Biochemist: The target is a NIPSNAP family protein from Leisingera: MLYDLRTYRCRPGTMRRQLDFYAEQGFDAQRRHLGEPLFYGSVETGDVNSYVHLWQYRDAADRQTRRAALYKDPDWLEYRTRGAAFGYQTEQHNTLLRPAAFWTPPHQD

The starting binder is a nanobody, numbered sequentially along its chain: DVQLVESGGGLVQPGGSLRLSCAASESSLSKSYVAWYRQGPGEQRELVAVIAPRSETGYADSVKGRFTISRDNAKNMVYLLMSNLRPEDTAVYYCNRKPRGPWGQGTQVTVSS

Structure prediction before any mutation:
Amino acid sequence: MLYDLRTYRCRPGTMRRQLDFYAEQGFDAQRRHLGEPLFYGSVETGDVNSYVHLWQYRDAADRQTRRAALYKDPDWLEYRTRGAAFGYQTEQHNTLLRPAAFWTPPHQD
Amino acid sequence: DVQLVESGGGLVQPGGSLRLSCAASESSLSKSYVAWYRQGPGEQRELVAVIAPRSETGYADSVKGRFTISRDNAKNMVYLLMSNLRPEDTAVYYCNRKPRGPWGQGTQVTVSS
């Protein structure tokens, strides 16, 4: 199993607007190709103008295949284009993670 | 979704202005993201501007400072005010709520001397 923890920073005062926009215009497209995220939420302390989301893949090849399909989806490309036009996000980074042998991810409702 | 109806295009000289209109007959635009797109001859359709339900706006770099998207919820209309038009703005202009929604017939804008 391979996990992708993604952290996105927004300009102060725009994170709610970005999350609303993503929920309406981007989430369905992203989960259609990547499946349900294990977590999606905002940072409450520290770098508070940020949100994080966690995705699960079988391995690096699975991640590459599913992300390539996502970036060919016209709905996703349009979400990204409109997102650039709104300009809420300022930075993105990710960390790829391997689970500890004892840990199994919880099911999300 | 039902396609939206575009109007207000025409022939204009460089430096001129036009206001395009985007109308819905059967549903409210007040809670929708609405975007304007354009397609020039032999080109792919490209985003021009977008307006959020709370009237935040976004623009393509090529039109920033020249075009203004706006909403009139009482009239159930979205507008694109185009100023300082250039020949490269010549295109068919479309409005749409969804990225893959049905497209209307569009409205032709021609900027020519």

Structural biologist: All the structures and binding outcomes we discuss are computational predictions rather than measurements made at the bench.

Biochemist: What does Y33→F do in the binder's CDR1?

Structural biologist: The tyrosine rests against the target's F21, E24, Q25 and F86. Removing its hydroxyl is predicted to be damaging. Phenylalanine touches the same four residues, so the contacts don't explain the drop.

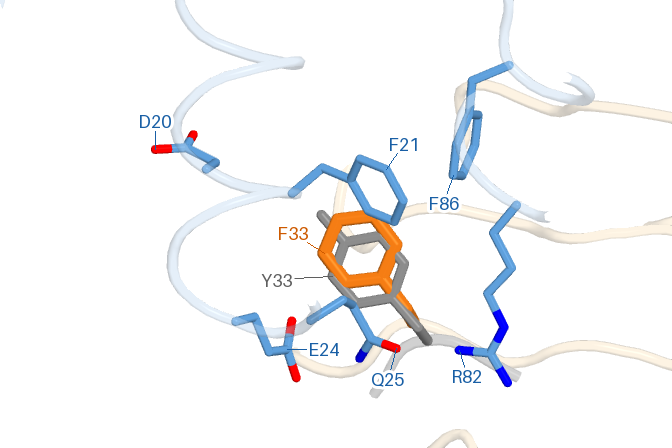
Y33→F near target F21, E24, Q25 and F86, with the old side chain gray, the new one orange and target residues blue. Each close-up shows one of several predicted models, with close polar atoms joined by dashes; the description keeps to bonds found in a majority of the models.

Biochemist: How about V50→D with T57→A, both in CDR2?

Structural biologist: V50 lies against the target's F86, which T57 only grazes. The pair scores far below the running best, still the starting design. No reliable binding arrangement emerges. Burying a charge beside an aromatic ring is a plausible cause, though this variant can't separate the two substitutions.

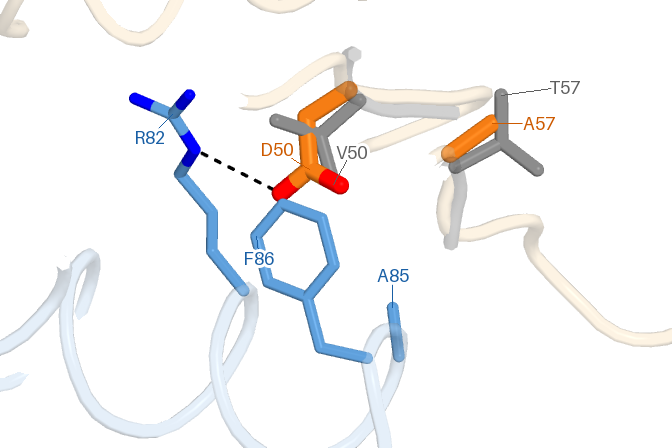
V50→D and T57→A with target R82, A85 and F86.

Biochemist: And T57→A paired with S55→G?

Structural biologist: S55, also in CDR2, has no consistent contact with the target, and T57 has that faint one with F86. This combination is predicted to be advantageous and becomes the running best. G55 still makes no lasting contact, and A57 still skims F86. The loop may settle more easily, but neither substitution can be credited alone. Since A57 is acceptable here, D50 looks the likelier culprit in the previous variant.

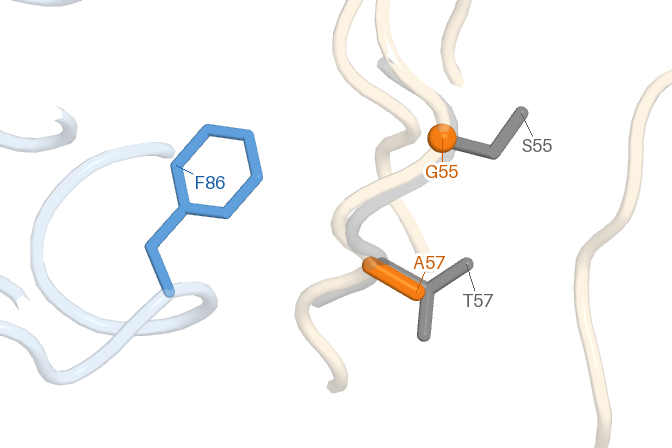
S55→G and T57→A with target F86.

Biochemist: With those two carried forward, what happens with V50→Y?

Structural biologist: The valine now sits against the target's R82 and F86. Tyrosine there scores far below the running best. It reaches T81 and A85 as well, but the binder's framework residue L47 slips from T81 and R82 to E78, and its R54 replaces E56 against the target's R17, putting two positive charges together. I infer that the ring is too bulky and displaces its neighbours.

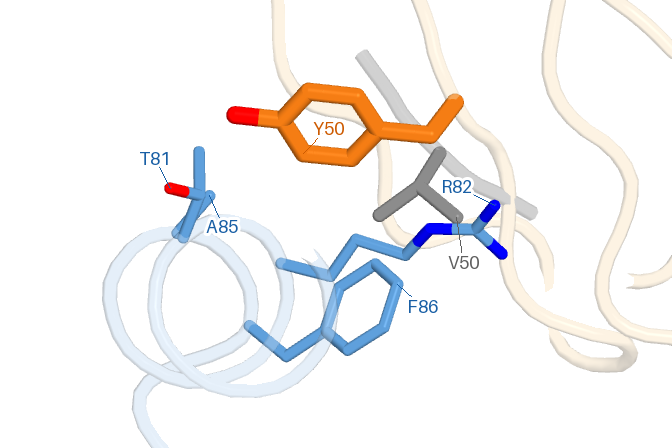
V50→Y with target T81, R82, A85 and F86.

Biochemist: What about V50→E together with R54→H?

Structural biologist: V50 covers the target's R82 and F86, while R54, in CDR2, has no stable partner. The prediction is severely damaging, and the binder can't be placed with confidence. Glutamate might seem a match for R82, but as with aspartate, I suspect a charge suits this nonpolar contact poorly. The histidine could contribute too.

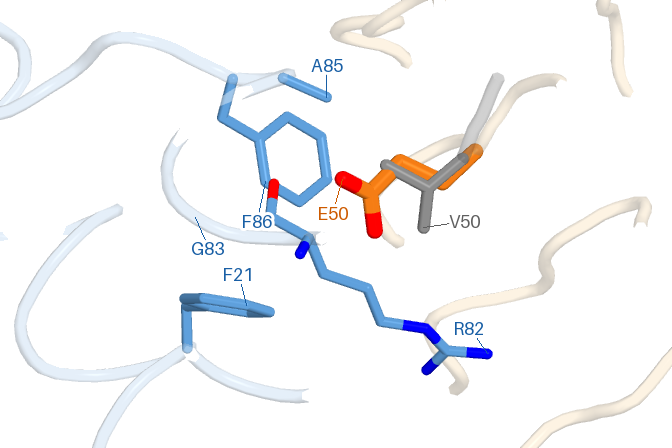
V50→E with target F21, R82, A85 and F86.

Biochemist: How does G58→S fare in CDR2?

Structural biologist: The glycine just brushes the target's A85 and F86. With serine, the variant scores well below the running best. S58 presses on A85, and the binder's Y33 and E56 gain hydrogen bonds to the target's E24 and Y88. However, L47 leaves T81 and R82, and E56 leaves R17 as R54 brings a like charge near it. Even a small side chain here seems to shift the whole interface.

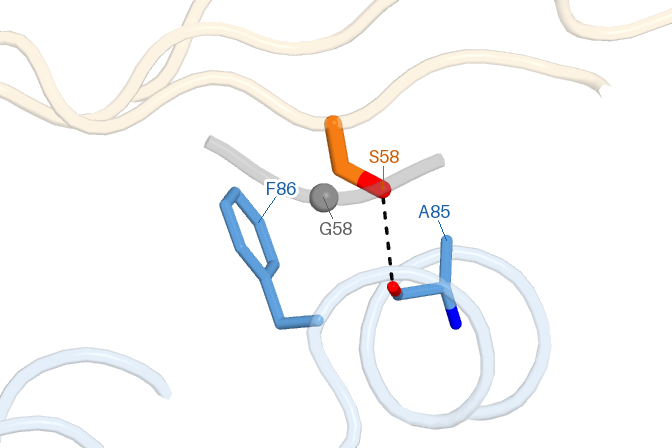
G58→S with target A85 and F86.

Biochemist: What does the binder's Y33→I give?

Structural biologist: Y33 spans the target's F21, E24, Q25 and F86. Isoleucine is predicted to be damaging. It keeps the first three but loses F86, and new hydrogen bonds from the binder's N96 to R82 and from its R97 backbone to Q25 don't compensate. A shorter, branched side chain probably can't fill the ring's space.

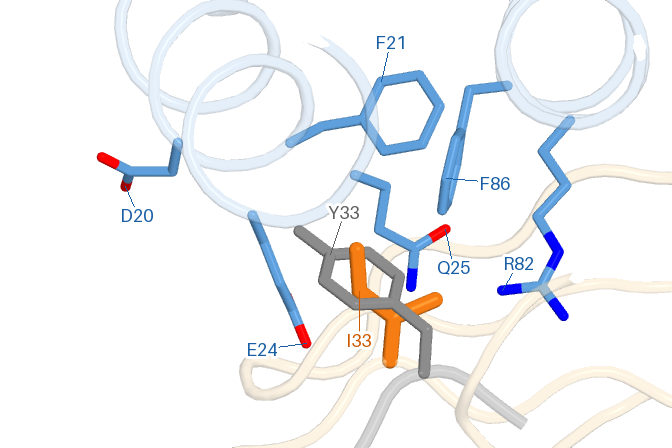
Y33→I with target F21, E24, Q25 and F86.

Biochemist: And Y33→V combined with I51→Y?

Structural biologist: Y33 has those same four partners, and I51, in CDR2, hardly meets the target's F86. Together the substitutions score far below the running best. V33 touches E24 and Q25, with a backbone hydrogen bond to E24, but loses both phenylalanines, while Y51 remains marginal. CDR3 adds contacts with Q25 and R82, yet the binder's Y59 loses its backbone hydrogen bond to the target's A85. Lost aromatic packing is a likely factor, though Y51 may share the blame.

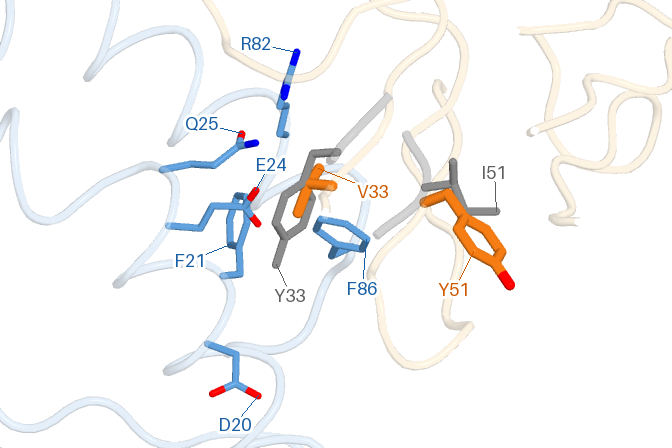
Y33→V and I51→Y with target F21, E24, Q25 and F86.

Biochemist: What comes of K98→N in CDR3?

Structural biologist: The lysine makes only glancing contact with the target's R82. Asparagine is predicted to be advantageous, so it joins the running best. Its contact with R82 is just as light. Removing a positive charge near an arginine may ease repulsion, although no new interaction confirms that.

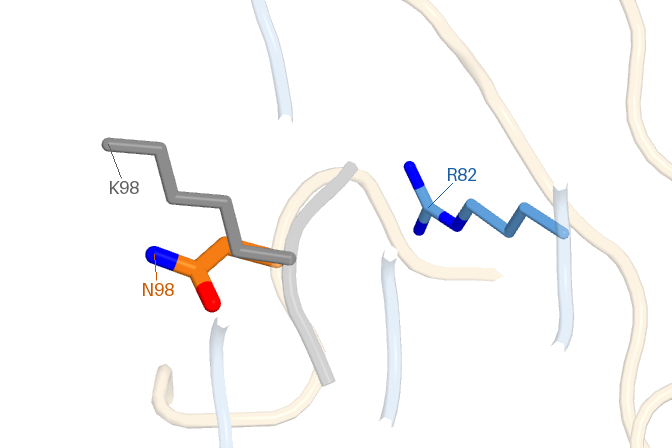
K98→N with target R82.

Biochemist: How does A35→Y turn out in CDR1?

Structural biologist: A35 is also at the fringe of the target's R82. This variant scores far below the running best. The tyrosine hydrogen-bonds to Q25 and R82 and leans on R82, as the binder's P99 now does, but V50 loses its hold on that arginine. The large ring probably intrudes on an already good fit, costing more than its new bonds return.

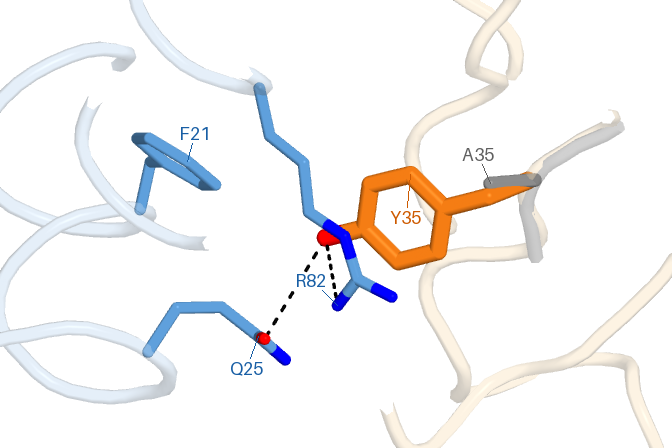
A35→Y with target F21, Q25 and R82.

Biochemist: What is the effect of the binder's Y33→Q?

Structural biologist: The tyrosine lies across the target's F21, E24, Q25 and F86. Glutamine is predicted to be severely damaging. It still touches both phenylalanines and forms hydrogen bonds to Q25 and R82, but no longer packs against E24 or Q25. A flexible amide seems a poor replacement for a broad, rigid ring.

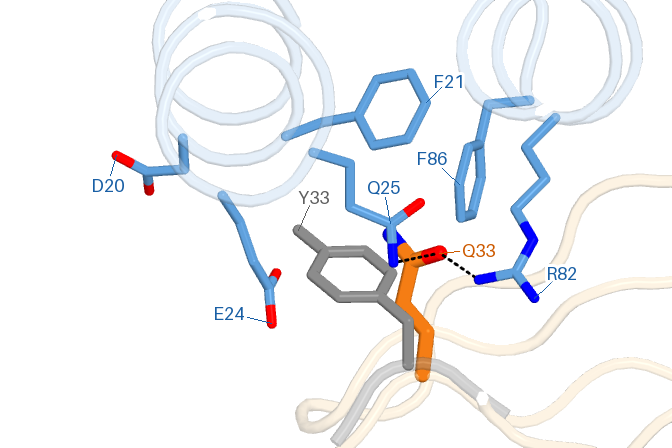
Y33→Q with target F21, E24, Q25, R82 and F86.

Biochemist: And A52→G, in CDR2?

Structural biologist: The alanine rests on the target's F86. Glycine scores above the running best and is carried forward. It scarcely touches F86, and the binder's E56 gives up its salt bridge with the target's R17. In exchange, the binder's Y33 gains a hydrogen bond and its R54 a salt bridge, both with the target's E24. Losing the methyl group may let the loop move toward that acidic patch.

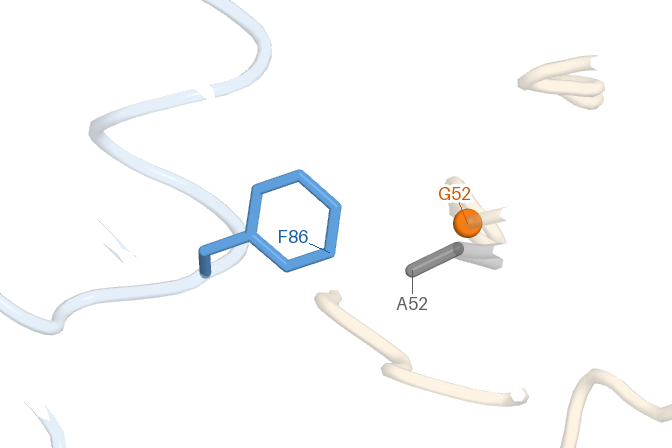
A52→G with target F86.

Biochemist: What happens with the binder's V50→T and R54→Y?

Structural biologist: V50 contacts the target's R82 and F86, and R54 now lies against D20 and forms salt bridges with D20 and E24. Changing both is predicted to be highly damaging. T50 keeps valine's partners, but Y54 finds no lasting contact, and the binder's Y33 loses its hydrogen bond to E24. The missing salt bridges are the obvious suspect, though threonine's polarity beside F86 could also hurt.

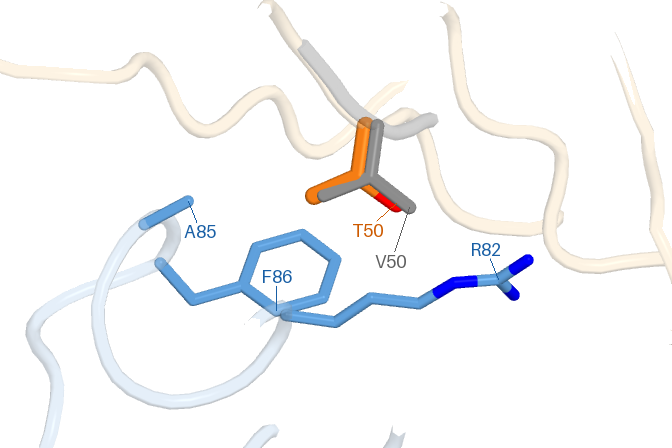
V50→T with target R82, A85 and F86.

Biochemist: How about Y59→F, in CDR2?

Structural biologist: Y59 makes a backbone-to-backbone hydrogen bond with the target's A85. Phenylalanine is predicted to be tolerated, with no real gain, so the running best stands. The bond persists, and the hydroxyl appears dispensable.

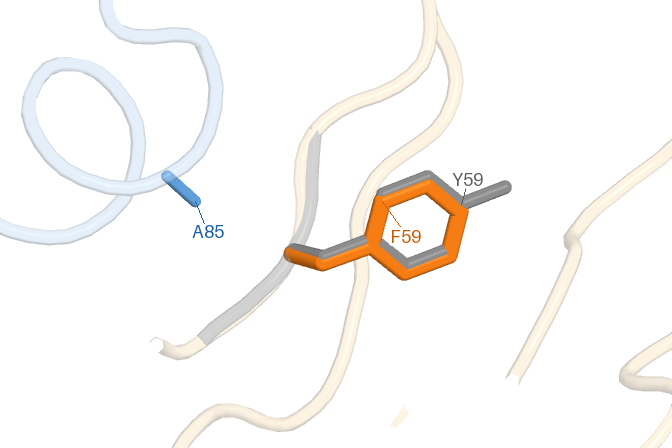
Y59→F with target A85.

Biochemist: And Y59→N?

Structural biologist: The tyrosine's link to the target is that main-chain bond with A85. Asparagine scores about level with the running best and isn't adopted. It makes the same bond, suggesting the ring isn't needed either.

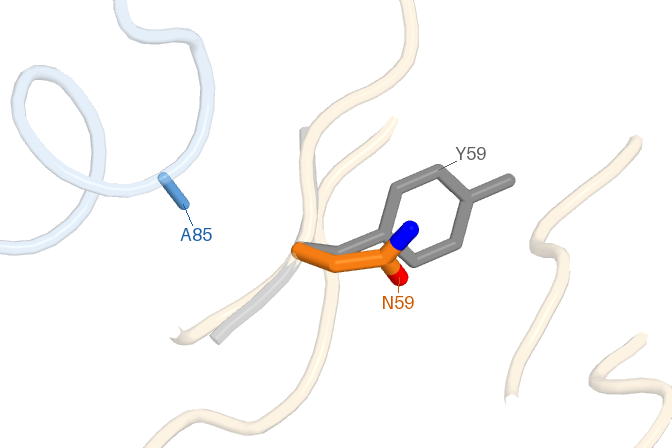
Y59→N with target A85.

Biochemist: What about Y59→S?

Structural biologist: Again the starting contact is the backbone bond to the target's A85. Serine is likewise predicted to be tolerated, leaving the running best unchanged. The bond survives all three replacements, as expected if the main chain does the work.

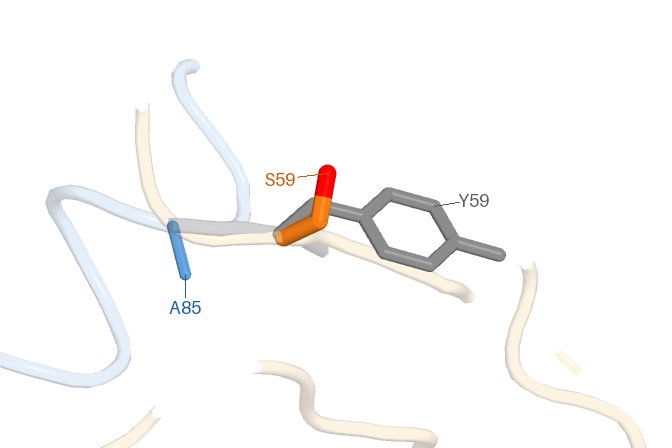
Y59→S with target A85.

Biochemist: What does V50→Y do now that the binder carries G52 and N98?

Structural biologist: The valine still nestles against the target's R82 and F86. The variant scores far below the running best, this time without a dependable placement on the target. The intervening changes apparently haven't made room for the ring.

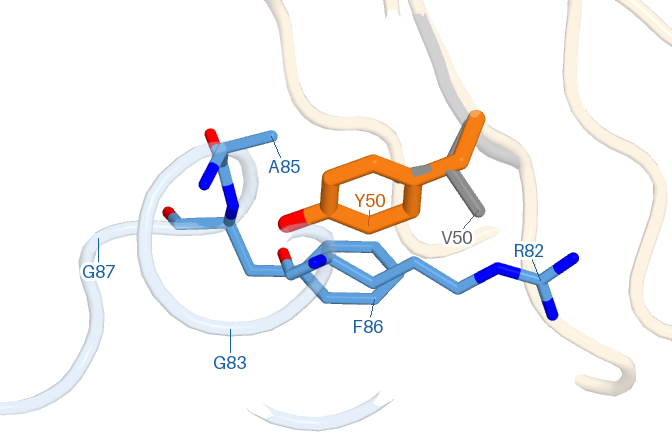
V50→Y, laid onto the earlier design's pose, with target R82, A85 and F86.

Biochemist: Which design comes out best overall?

Structural biologist: The one carrying A52→G, S55→G, T57→A and K98→N, which scores far above the start and has a confidently predicted interface. Its sequence is: DVQLVESGGGLVQPGGSLRLSCAASESSLSKSYVAWYRQGPGEQRELVAVIGPRGEAGYADSVKGRFTISRDNAKNMVYLLMSNLRPEDTAVYYCNRNPRGPWGQGTQVTVSS

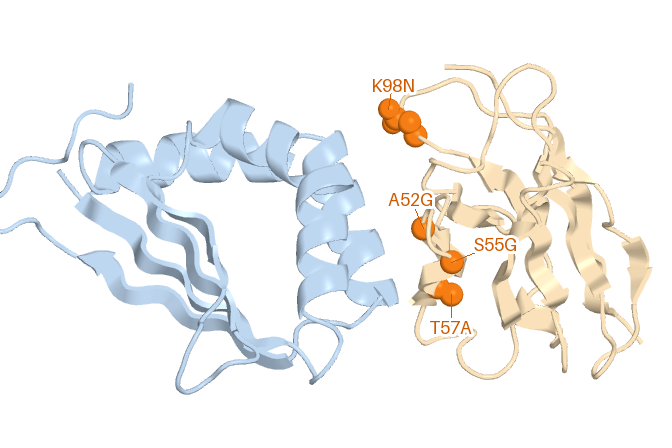
The whole final complex, with the target pale blue, the binder pale orange and side chains that differ from the start as orange spheres.

Biochemist: So what does this target want from a binder?

Structural biologist: The predictions favor close coverage of a mostly helical surface around the target's F21, R82 and F86. On the binder, tyrosine at 33 beats every replacement tried, spanning both phenylalanines and hydrogen-bonding to E24. Position 50 favors compact, nonpolar valine against R82 and F86. Arginine at 54 suits the acidic D20 and E24, though it is never changed alone. Position 59 supplies a backbone bond to A85 and accepts varied side chains.

Other binder contacts are modelled but never varied. Y37 hydrogen-bonds to the target's E78 and R82, L47 rests on T81 and R82, and E56 lies against F86. In CDR3, the R97 backbone bonds to R82, P99 meets E78, and R100 touches P74 and forms a salt bridge with D75.

Around that core, the predictions favor small CDR2 residues, with glycine at 52 and 58 and the G55 and A57 pair, plus neutral asparagine over lysine at 98. They argue against bulk at 35 or 50, probably against negative charge at 50, and against giving up the ring at 33. Extra hydrogen bonds are not enough when they come at the expense of the existing packing.